Engineer: The target is a bacterial HNH endonuclease 5 domain-containing protein, possibly just one domain of it.

Target sequence: MVKCPRCGLEVSELQSVDSDLVTKLQQLGDTGALPAQVCLGCLSDLRKTASRASGGVLLAHERAKEQHRLHLWKSRVQLIKRARLMMSEKNYSEAAVAYEKYLKILEIVFGTKKGEVLTPGMFKDHARTSELTVVASVYWDLLRIYDSNEKYADRQLVSAKQLAVFVRFTPIFPDIIRKAEVYVRQAKNPGIIKVFLKGSAEQRPRCFIATSAFESPVALEVQLLRHFRDHSLRRSTVGRGVIHLYERLSPGIARFLDKNASLKPFVRVVLRFVVKRIS

Starting minibinder: MDELEEELFDLIFKFYDSKDFEEAYRILKLLKRLMTPEQFRRFVRENSDIIYAYFYYYFPEEFEEYLEE

The predicted pose of the binder on its target:
């Protein structure tokens, strides 16, 4: 007969407290001296405590993280407003700090891993197209701010590459291209502006998706026009009329283009012209 | 802009770029050393949400110590 060192109950046999259980109890802040062996009743109690407290503590911790991410997400609105004000006041250094903080907030909210950068695919759950437009506008502003001095060239290059990735999913795409074509003439580092222009004109995956667009509903041009519809046109009376007409006619246009593959180059020219005019 | 101010902005940008807790922690210590105490308190106050995300999840006791200072 041995006495349990935890409860004092006399039992015939003690049980070993395994290292996994000790670890869980220490994570819960149980820093009391744990005997190496306890009775079956105490072992059961310790496992219930670790299971219940582990589940409850882990849930509380995960809730705190999620609540904090929501707070960060909400805080981005005022941060962007402040950054825009700094831009209008020509306080470009502080605007850049606010913009880089905004991008970091998004990285935290989306849980980006070490070495991972923001991608448009991360925005599916959080304000899809409208936030993509904000992100693109931030990279456009940073691209111009960082043009001020060659020491920012590495940051400017990142901004140019990211802008090319994001802007194609936004209704501001034609406007940003037009502005960049003008800006390159005046830029202190026109080579980096040209990196953006080349990256935004990349045709490899978008051409395959665009060609399949009239054979598939997920074409990038359709997604771009859908985004423009939802976040620009829908907010005006004329825009709502255009949306109504488009929705009425688009199934017929898609079927027609499926039957007339020779019209694909014409459709590309027309869409490119429309995108230029919208800009 | 003088060279100290440029160095502080560069460190702030690197702080936001960091995804490595050890790097972010080291940069924060550098900022504390290079800034005046009032500048550092303002930086911590303005960035408390980001600092909280970095350090509360991984170094909660050390983060609380920094807030008290």
């Amino acid at each position: 007969m041995v006495k349990c060192p935890r409860c004092g109950l006399e039992v015939s046999e003690l049980q070993s407290v395994d290292s996994d259980l000790v670890t869980k109890l220490q994570q819960l802040g149980d820093t009391g001296a744990l005997p190496a062996q306890v009775c079956l009743g105490c072992l059961s109690d310790l496992r219930k405590t670790a299971s219940r407290a582990s589940g409850g503590v882990l849930l509380a911790h995960e809730r705190a993280k999620e609540q904090h991410r929501l707070h960060l997400w909400k805080s981005r609105v005022q941060l962007i407003k402040r950054a825009r004000l700094m831009m209008s006041e020509k306080n470009y250094s502080e605007a850049a700090v606010a913009y880089e903080k905004y991008l970091k907030i998004l990285e935290i909210v989306f849980g980006t891993k070490k070495g991972e950068v923001l991608t448009p695919g991360m925005f599916k759950d959080h304000a899809r197209t409208s936030e993509l437009t904000v992100v693109a506008s931030v990279y456009w502003d940073l691209l111009r701010i960082y043009d001020s001095n060659e020491k920012y060239a590495d940051r400017q290059l990142v901004s140019a590459k990211q802008l090319a990735v994001f802007v194609r999913f936004t209704p501001i795409f034609p406007d940003i291209i037009r502005k960049a074509e003008v800006y390159v003439r005046q830029a202190k580092n026109p080579g980096i502006i040209k990196v953006f222009l080349k990256g935004s004109a990349e045709q490899r995956p978008r051409c395959f998706i665009a060609t399949s667009a009239f054979e598939s509903p997920v074409a990038l041009e359709v997604q771009l026009l859908r985004h423009f519809r939802d976040h620009s046109l829908r907010r005006s009376t004329v825009g709502r009329g255009v949306i109504h007409l488009y929705e009425r006619l688009s199934p017929g246009i898609a079927r027609f283009l499926d039957k007339n593959a020779s019209l694909k180059p014409f459709v590309r020219v027309v869409l490119r012209f429309v995108v230029k005019r919208i800009s | 802009m003088d060279e100290l101010e440029e160095e502080l902005f560069d460190l702030i940008f690197k702080f936001y770029d960091s995804k490595d807790f050890e790097e972010a922690y080291r940069i924060l210590k550098l900022l504390k050393r290079l800034m005046t105490p009032e500048q550092f308190r303002r930086f911590v106050r303005e960035n408390s949400d980001i600092i909280y995300a970095y350090f509360y999840y991984y170094f909660p006791e050390e983060f609380e110590e920094y807030l008290e200072e």

Analyst: All structures and binding outcomes here are computed, not measured.

Engineer: With binder aspartate 49 to serine, is binding tightened or loosened?

Analyst: Tightened, by the look of the prediction, so this mutant becomes the current lead. In helix 3, Asp49 hydrogen-bonds to the target's His68 and His71 and rests against His68 and Leu72. Ser49 keeps only the Leu72 contact, and binder Lys19 loses a hydrogen bond to the target's Glu116 backbone. A small side chain may fit here well enough to outweigh those losses.

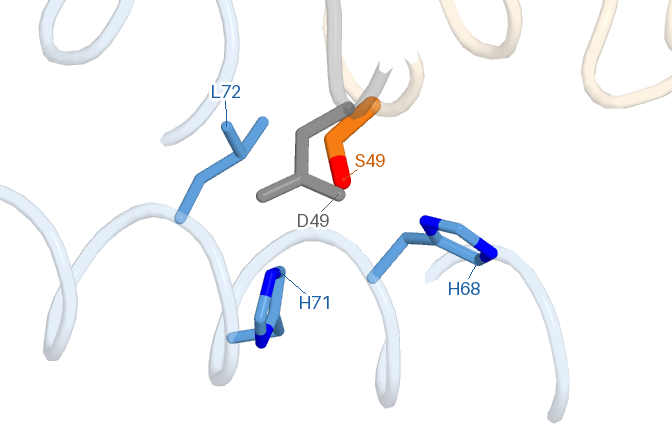
Aspartate 49 to serine beside target His68, His71 and Leu72, with the old side chain gray, the new one orange and target residues blue. The close-ups each come from a single predicted structure, whose polar contacts are dashed; the description keeps to bonds found in a majority of the models.

Engineer: Is complex formation favoured or disfavoured by glutamate 61 to arginine?

Analyst: Disfavoured, the prediction says. Neither residue makes steady target contact from helix 4 in this comparison, and binder Lys19 regains its bond to target Glu116. The charge reversal may matter, but the contacts don't explain the drop.

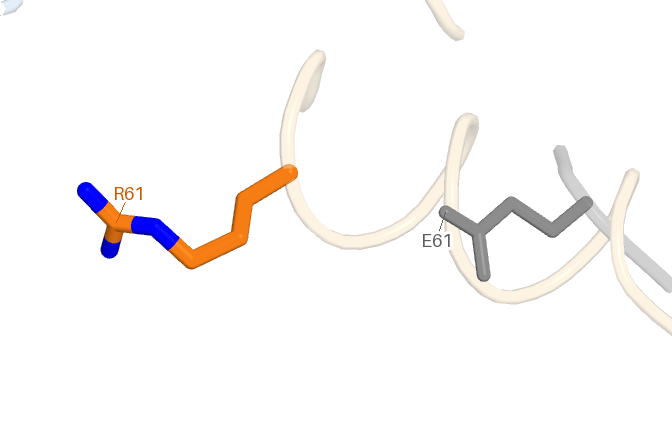
Glutamate 61 to arginine, with the old binder overlaid on the new pose and no target residue close enough to draw.

Engineer: Verdict on aspartate 17 to glutamate?

Analyst: Predicted to be detrimental. From helix 1, both acids form a salt bridge with target Arg155 while lying near the like-charged target Glu100. Binder Asp10 also gains a bridge to Arg155. Perhaps the longer side chain sits less comfortably between those opposing charges.

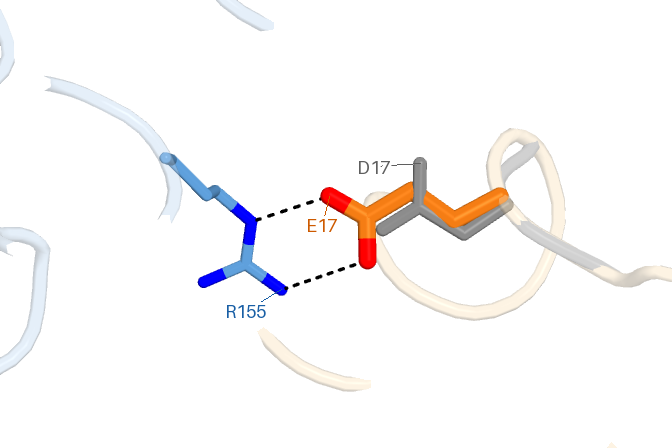
Aspartate 17 to glutamate near target Arg155, with the old binder overlaid on the new pose.

Engineer: I'm deciding whether to order phenylalanine 13 to aspartate. Does it bind better or worse than the current lead?

Analyst: Far worse, as modelled. Phe13, in helix 1, lies against the target's Ala96, Val97, Glu100 and Arg155, whereas the mutant has no reliable predicted arrangement. Aspartate probably fails to cover that partly hydrophobic patch and brings negative charge close to Glu100.

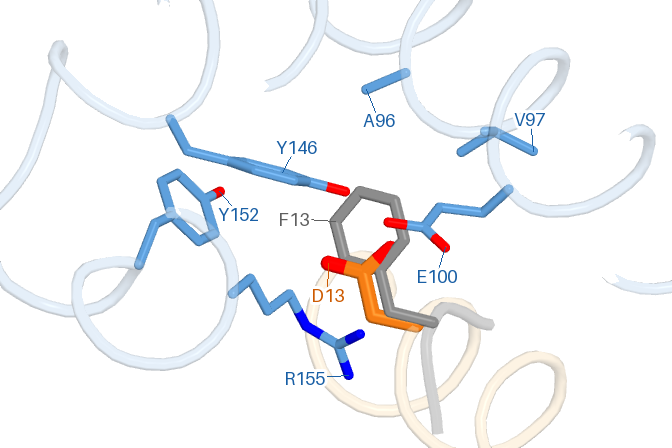
Phenylalanine 13 to aspartate, overlaid on the earlier pose, with target Ala96, Val97, Glu100, Tyr146, Tyr152 and Arg155.

Engineer: Does asparagine 47 to aspartate tighten or loosen binding?

Analyst: It is predicted to loosen it greatly. Asn47, in helix 3, only grazes target Lys101. An acid might seem a natural partner for lysine, yet the mutant cannot be placed on the target with confidence.

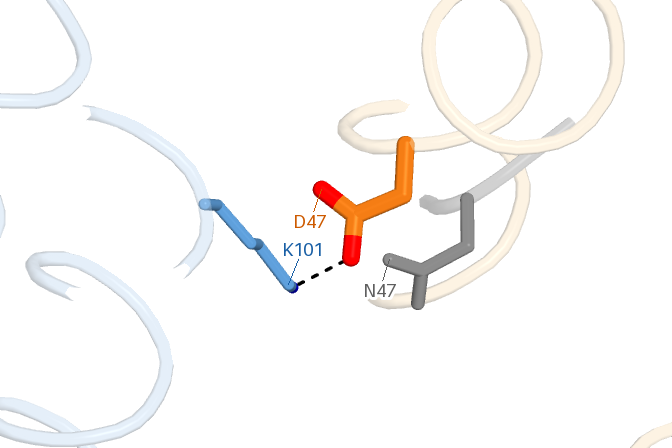
Asparagine 47 to aspartate beside target Lys101.

Engineer: Is the complex favoured or disfavoured by asparagine 47 to threonine?

Analyst: Strongly disfavoured in the prediction, again without a dependable pose. Threonine is neutral, so charge alone cannot account for both results. The faint contact with target Lys101 explains little; asparagine may instead support the binder's own shape.

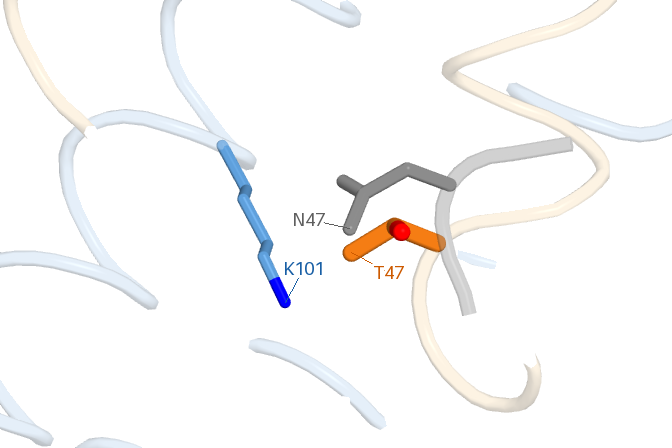
Asparagine 47 to threonine beside target Lys101.

Engineer: Your verdict on aspartate 10 to valine?

Analyst: Computed as neutral, so the current lead stays. In helix 1, Asp10 brushes the target's Lys151 and Tyr152, while Val10 brushes Tyr152 and Arg155. Binder Phe13 adds contact with target Tyr146. Such a peripheral position apparently accepts either chemistry.

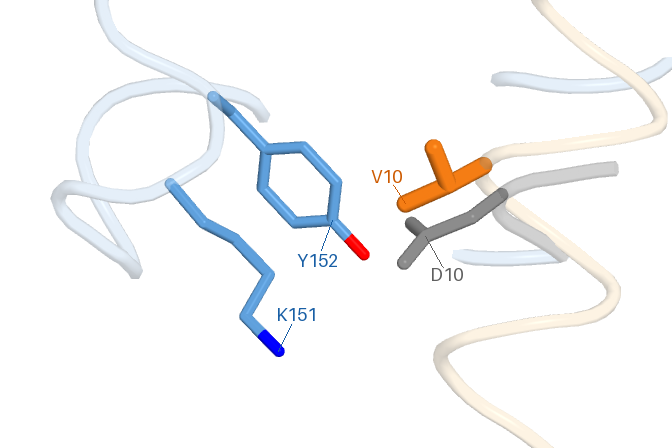
Aspartate 10 to valine near target Lys151 and Tyr152.

Engineer: Suppose I order glutamate 6 to asparagine. Better or worse binding?

Analyst: Neither; predicted binding is about the same. The salt bridge from helix 1 to target Lys151 becomes a hydrogen bond, the binder shifts, and its Tyr56 meets target Asp30. The charge seems dispensable, though the shift complicates that reading.

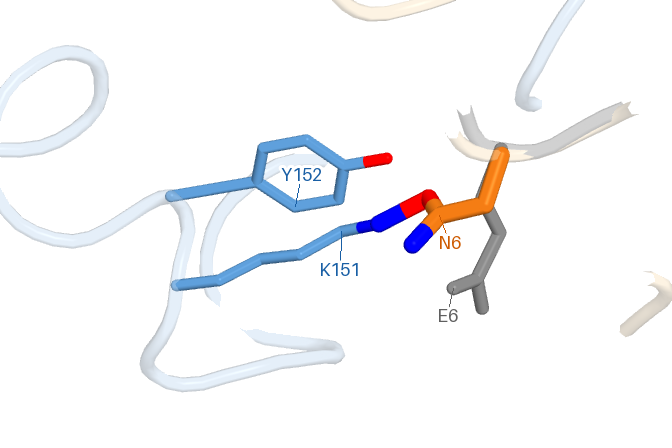
Glutamate 6 to asparagine near target Lys151 and Tyr152, with the old binder overlaid on the new pose.

Engineer: With serine 49 to glutamine, is binding tightened or loosened?

Analyst: Loosened, going by the prediction. Where Ser49 touches only target Leu72, Gln49 also reaches His68 and His71 and hydrogen-bonds to His68. Binder Lys19 bonds to target Glu116 again, and binder Ile50 meets target Ile105. Both aspartate and glutamine make more contacts than serine yet fare worse, suggesting that small size matters more here.

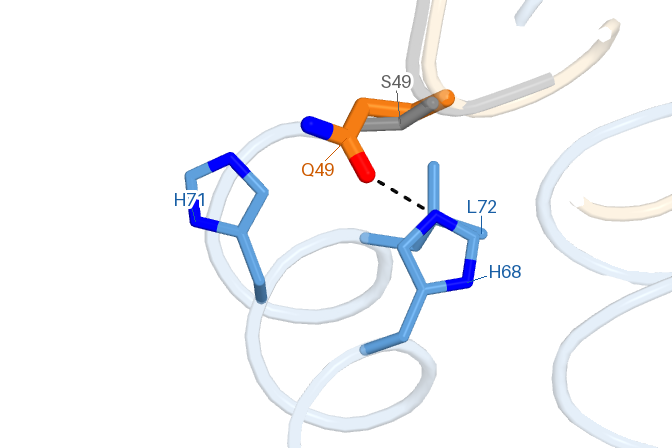
Serine 49 to glutamine beside target His68, His71 and Leu72.

Engineer: Does phenylalanine 13 to methionine favour or disfavour the complex?

Analyst: It is predicted to favour it, and this becomes the current lead, keeping Ser49. Met13 retains the contacts with target Ala96, Val97, Glu100 and Arg155 and adds Tyr146. Binder Phe9 trades target Glu94 for Tyr152, Ser49 hydrogen-bonds to target His68, and binder Tyr56 meets target Thr31. Methionine is hydrophobic, unlike aspartate, and may mould to this patch better than a rigid ring.

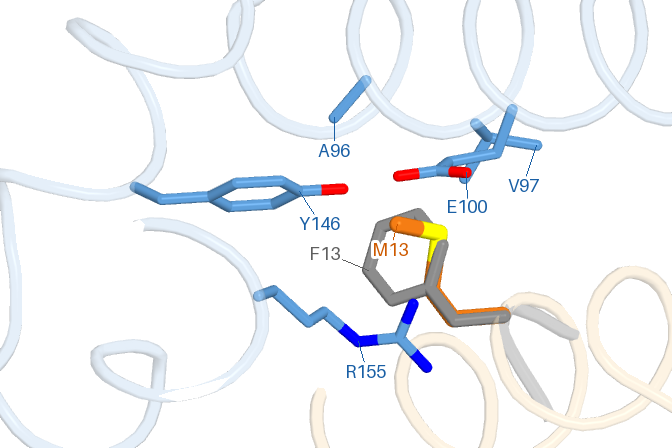
Phenylalanine 13 to methionine among target Ala96, Val97, Glu100, Tyr146 and Arg155, with the old binder overlaid on the new pose.

Engineer: Verdict on alanine 53 to tyrosine?

Analyst: Beneficial, as computed, so Tyr53 joins Ser49 and Met13 in the current lead. Both residues lean on target Ile108 from helix 3. The ring plausibly covers more of that hydrophobic side chain than a methyl group can, although binder Ile50 loses contact with target Lys104.

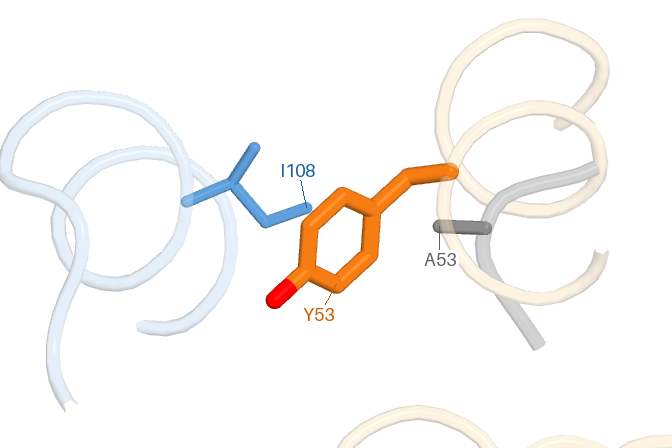
Alanine 53 to tyrosine beside target Ile108.

Engineer: If I order arginine 26 to lysine, should I expect better or worse binding?

Analyst: Worse; predicted binding drops. Arg26, in helix 2, just skims target Ala33, and Lys26 has no lasting target contact. The backbone of binder Ser49 gains a hydrogen bond to target His68. With the charge preserved, these small differences offer no clear explanation.

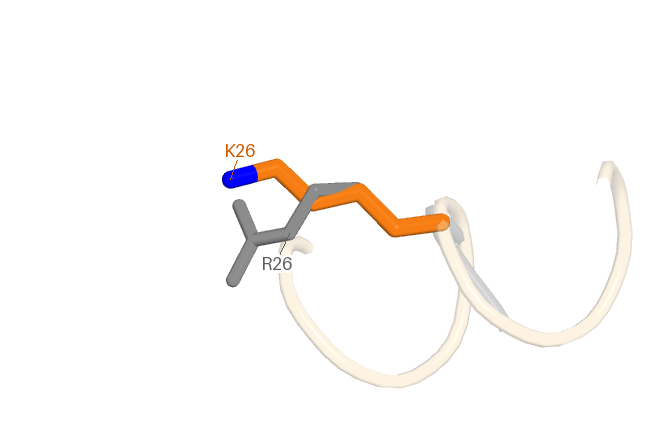
Arginine 26 to lysine, with the old binder overlaid on the new pose and no target residue close enough to draw.

Engineer: Is binding tightened or loosened by phenylalanine 21 to isoleucine?

Analyst: Greatly loosened, in the prediction. Phe21, in helix 2, nestles against the target's Thr31 and Leu46, while Ile21 holds no steady target contact. The binder moves, its Tyr57 leaves target His68, and its Lys19 picks up target Glu107 and Glu116. Isoleucine is hydrophobic too, so the ring's reach or shape probably matters.

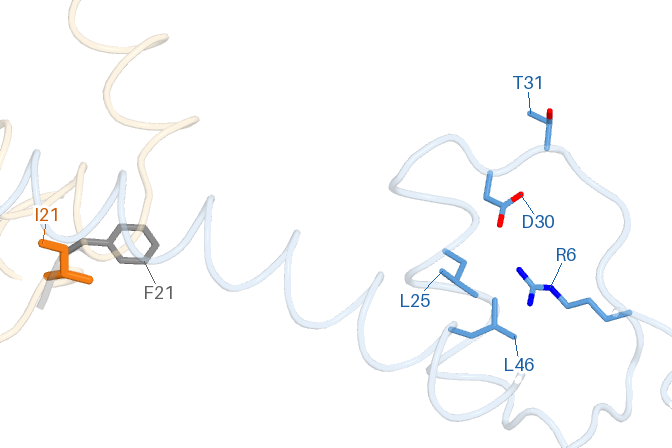
Phenylalanine 21 to isoleucine with target Arg6, Leu25, Asp30, Thr31 and Leu46.

Engineer: Is complex formation favoured or disfavoured by glutamate 6 to glutamine?

Analyst: Neither; it is predicted to be about unchanged, and Glu6 stays. Gln6 exchanges the packing and salt bridge with target Lys151 for a hydrogen bond to target Tyr152, while the backbone of binder Ser49 bonds to target His68. As with asparagine, a neutral polar group seems sufficient.

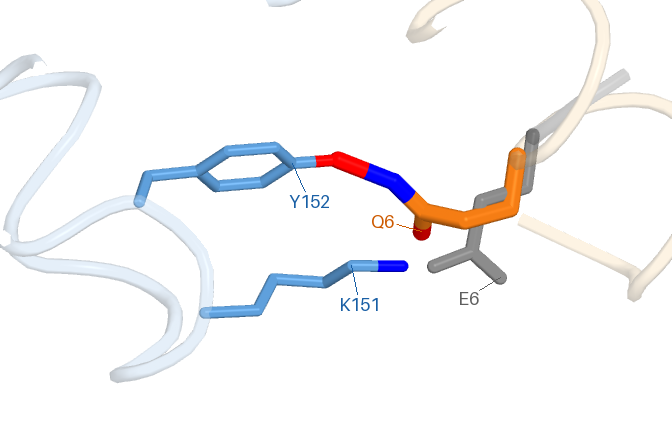
Glutamate 6 to glutamine near target Lys151 and Tyr152.

Engineer: And the verdict on tyrosine 25 to valine?

Analyst: Highly detrimental, by prediction. Tyr25, in helix 2, rests on the target's Arg6 and Cys7. Val25 loses those contacts and the binder shifts, probably because valine is too short to reach that loop.

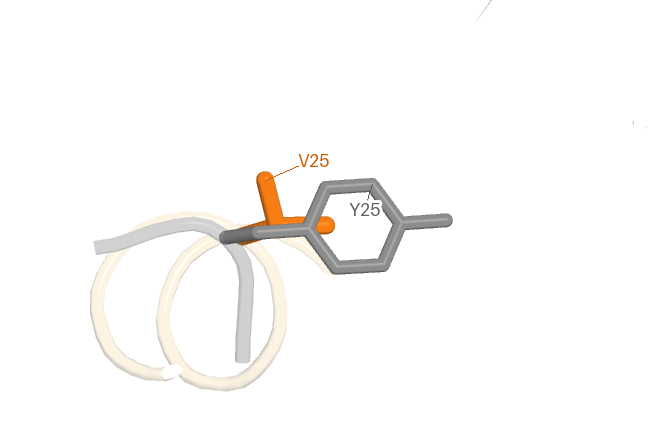
Tyrosine 25 to valine, with the old binder overlaid on the new pose and no target residue close enough to draw.

Engineer: Which design comes out best overall?

Analyst: The one combining aspartate 49 to serine, phenylalanine 13 to methionine and alanine 53 to tyrosine. It is predicted to bind far better than the start, with a confidently modelled interface.

Final sequence: MDELEEELFDLIMKFYDSKDFEEAYRILKLLKRLMTPEQFRRFVRENSSIIYYYFYYYFPEEFEEYLEE

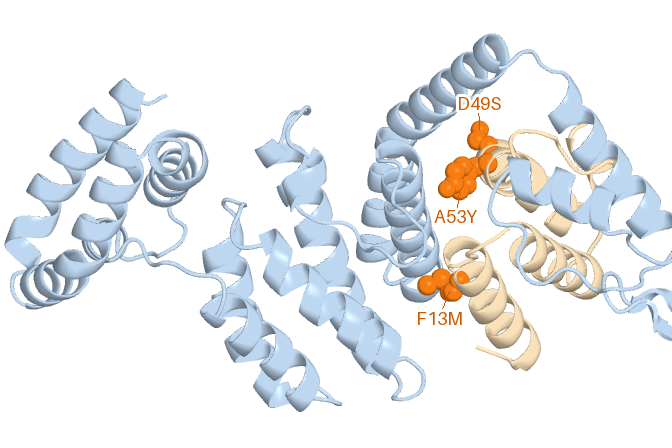
The final complex, with the target pale blue, the binder pale orange and side chains that differ from the start as orange spheres.

Engineer: What does this target want from a binder?

Analyst: The predictions favour well-fitted hydrophobic contacts across the binder's first three helices. In helix 1, that means flexible methionine at 13 against the target's Ala96, Val97 and Tyr146, with the shorter acid, Asp17, paired to target Arg155. In helix 2, they favour aromatic rings: Phe21 against target Thr31 and Leu46, and Tyr25 against target Arg6 and Cys7. In helix 3, they favour small serine at 49 by target Leu72 and bulky tyrosine at 53 on target Ile108.

Binder positions 6 and 10 tolerate the substitutions tried. The predictions argue against an acid at 13, larger polar residues at 49 and smaller branched ones at 21 or 25. They also favour keeping the binder's Asn47, Arg26 and Glu61, the last of which forms a salt bridge with target Lys48 in the final model. Extra hydrogen bonds or salt bridges alone are a poor guide to predicted binding here.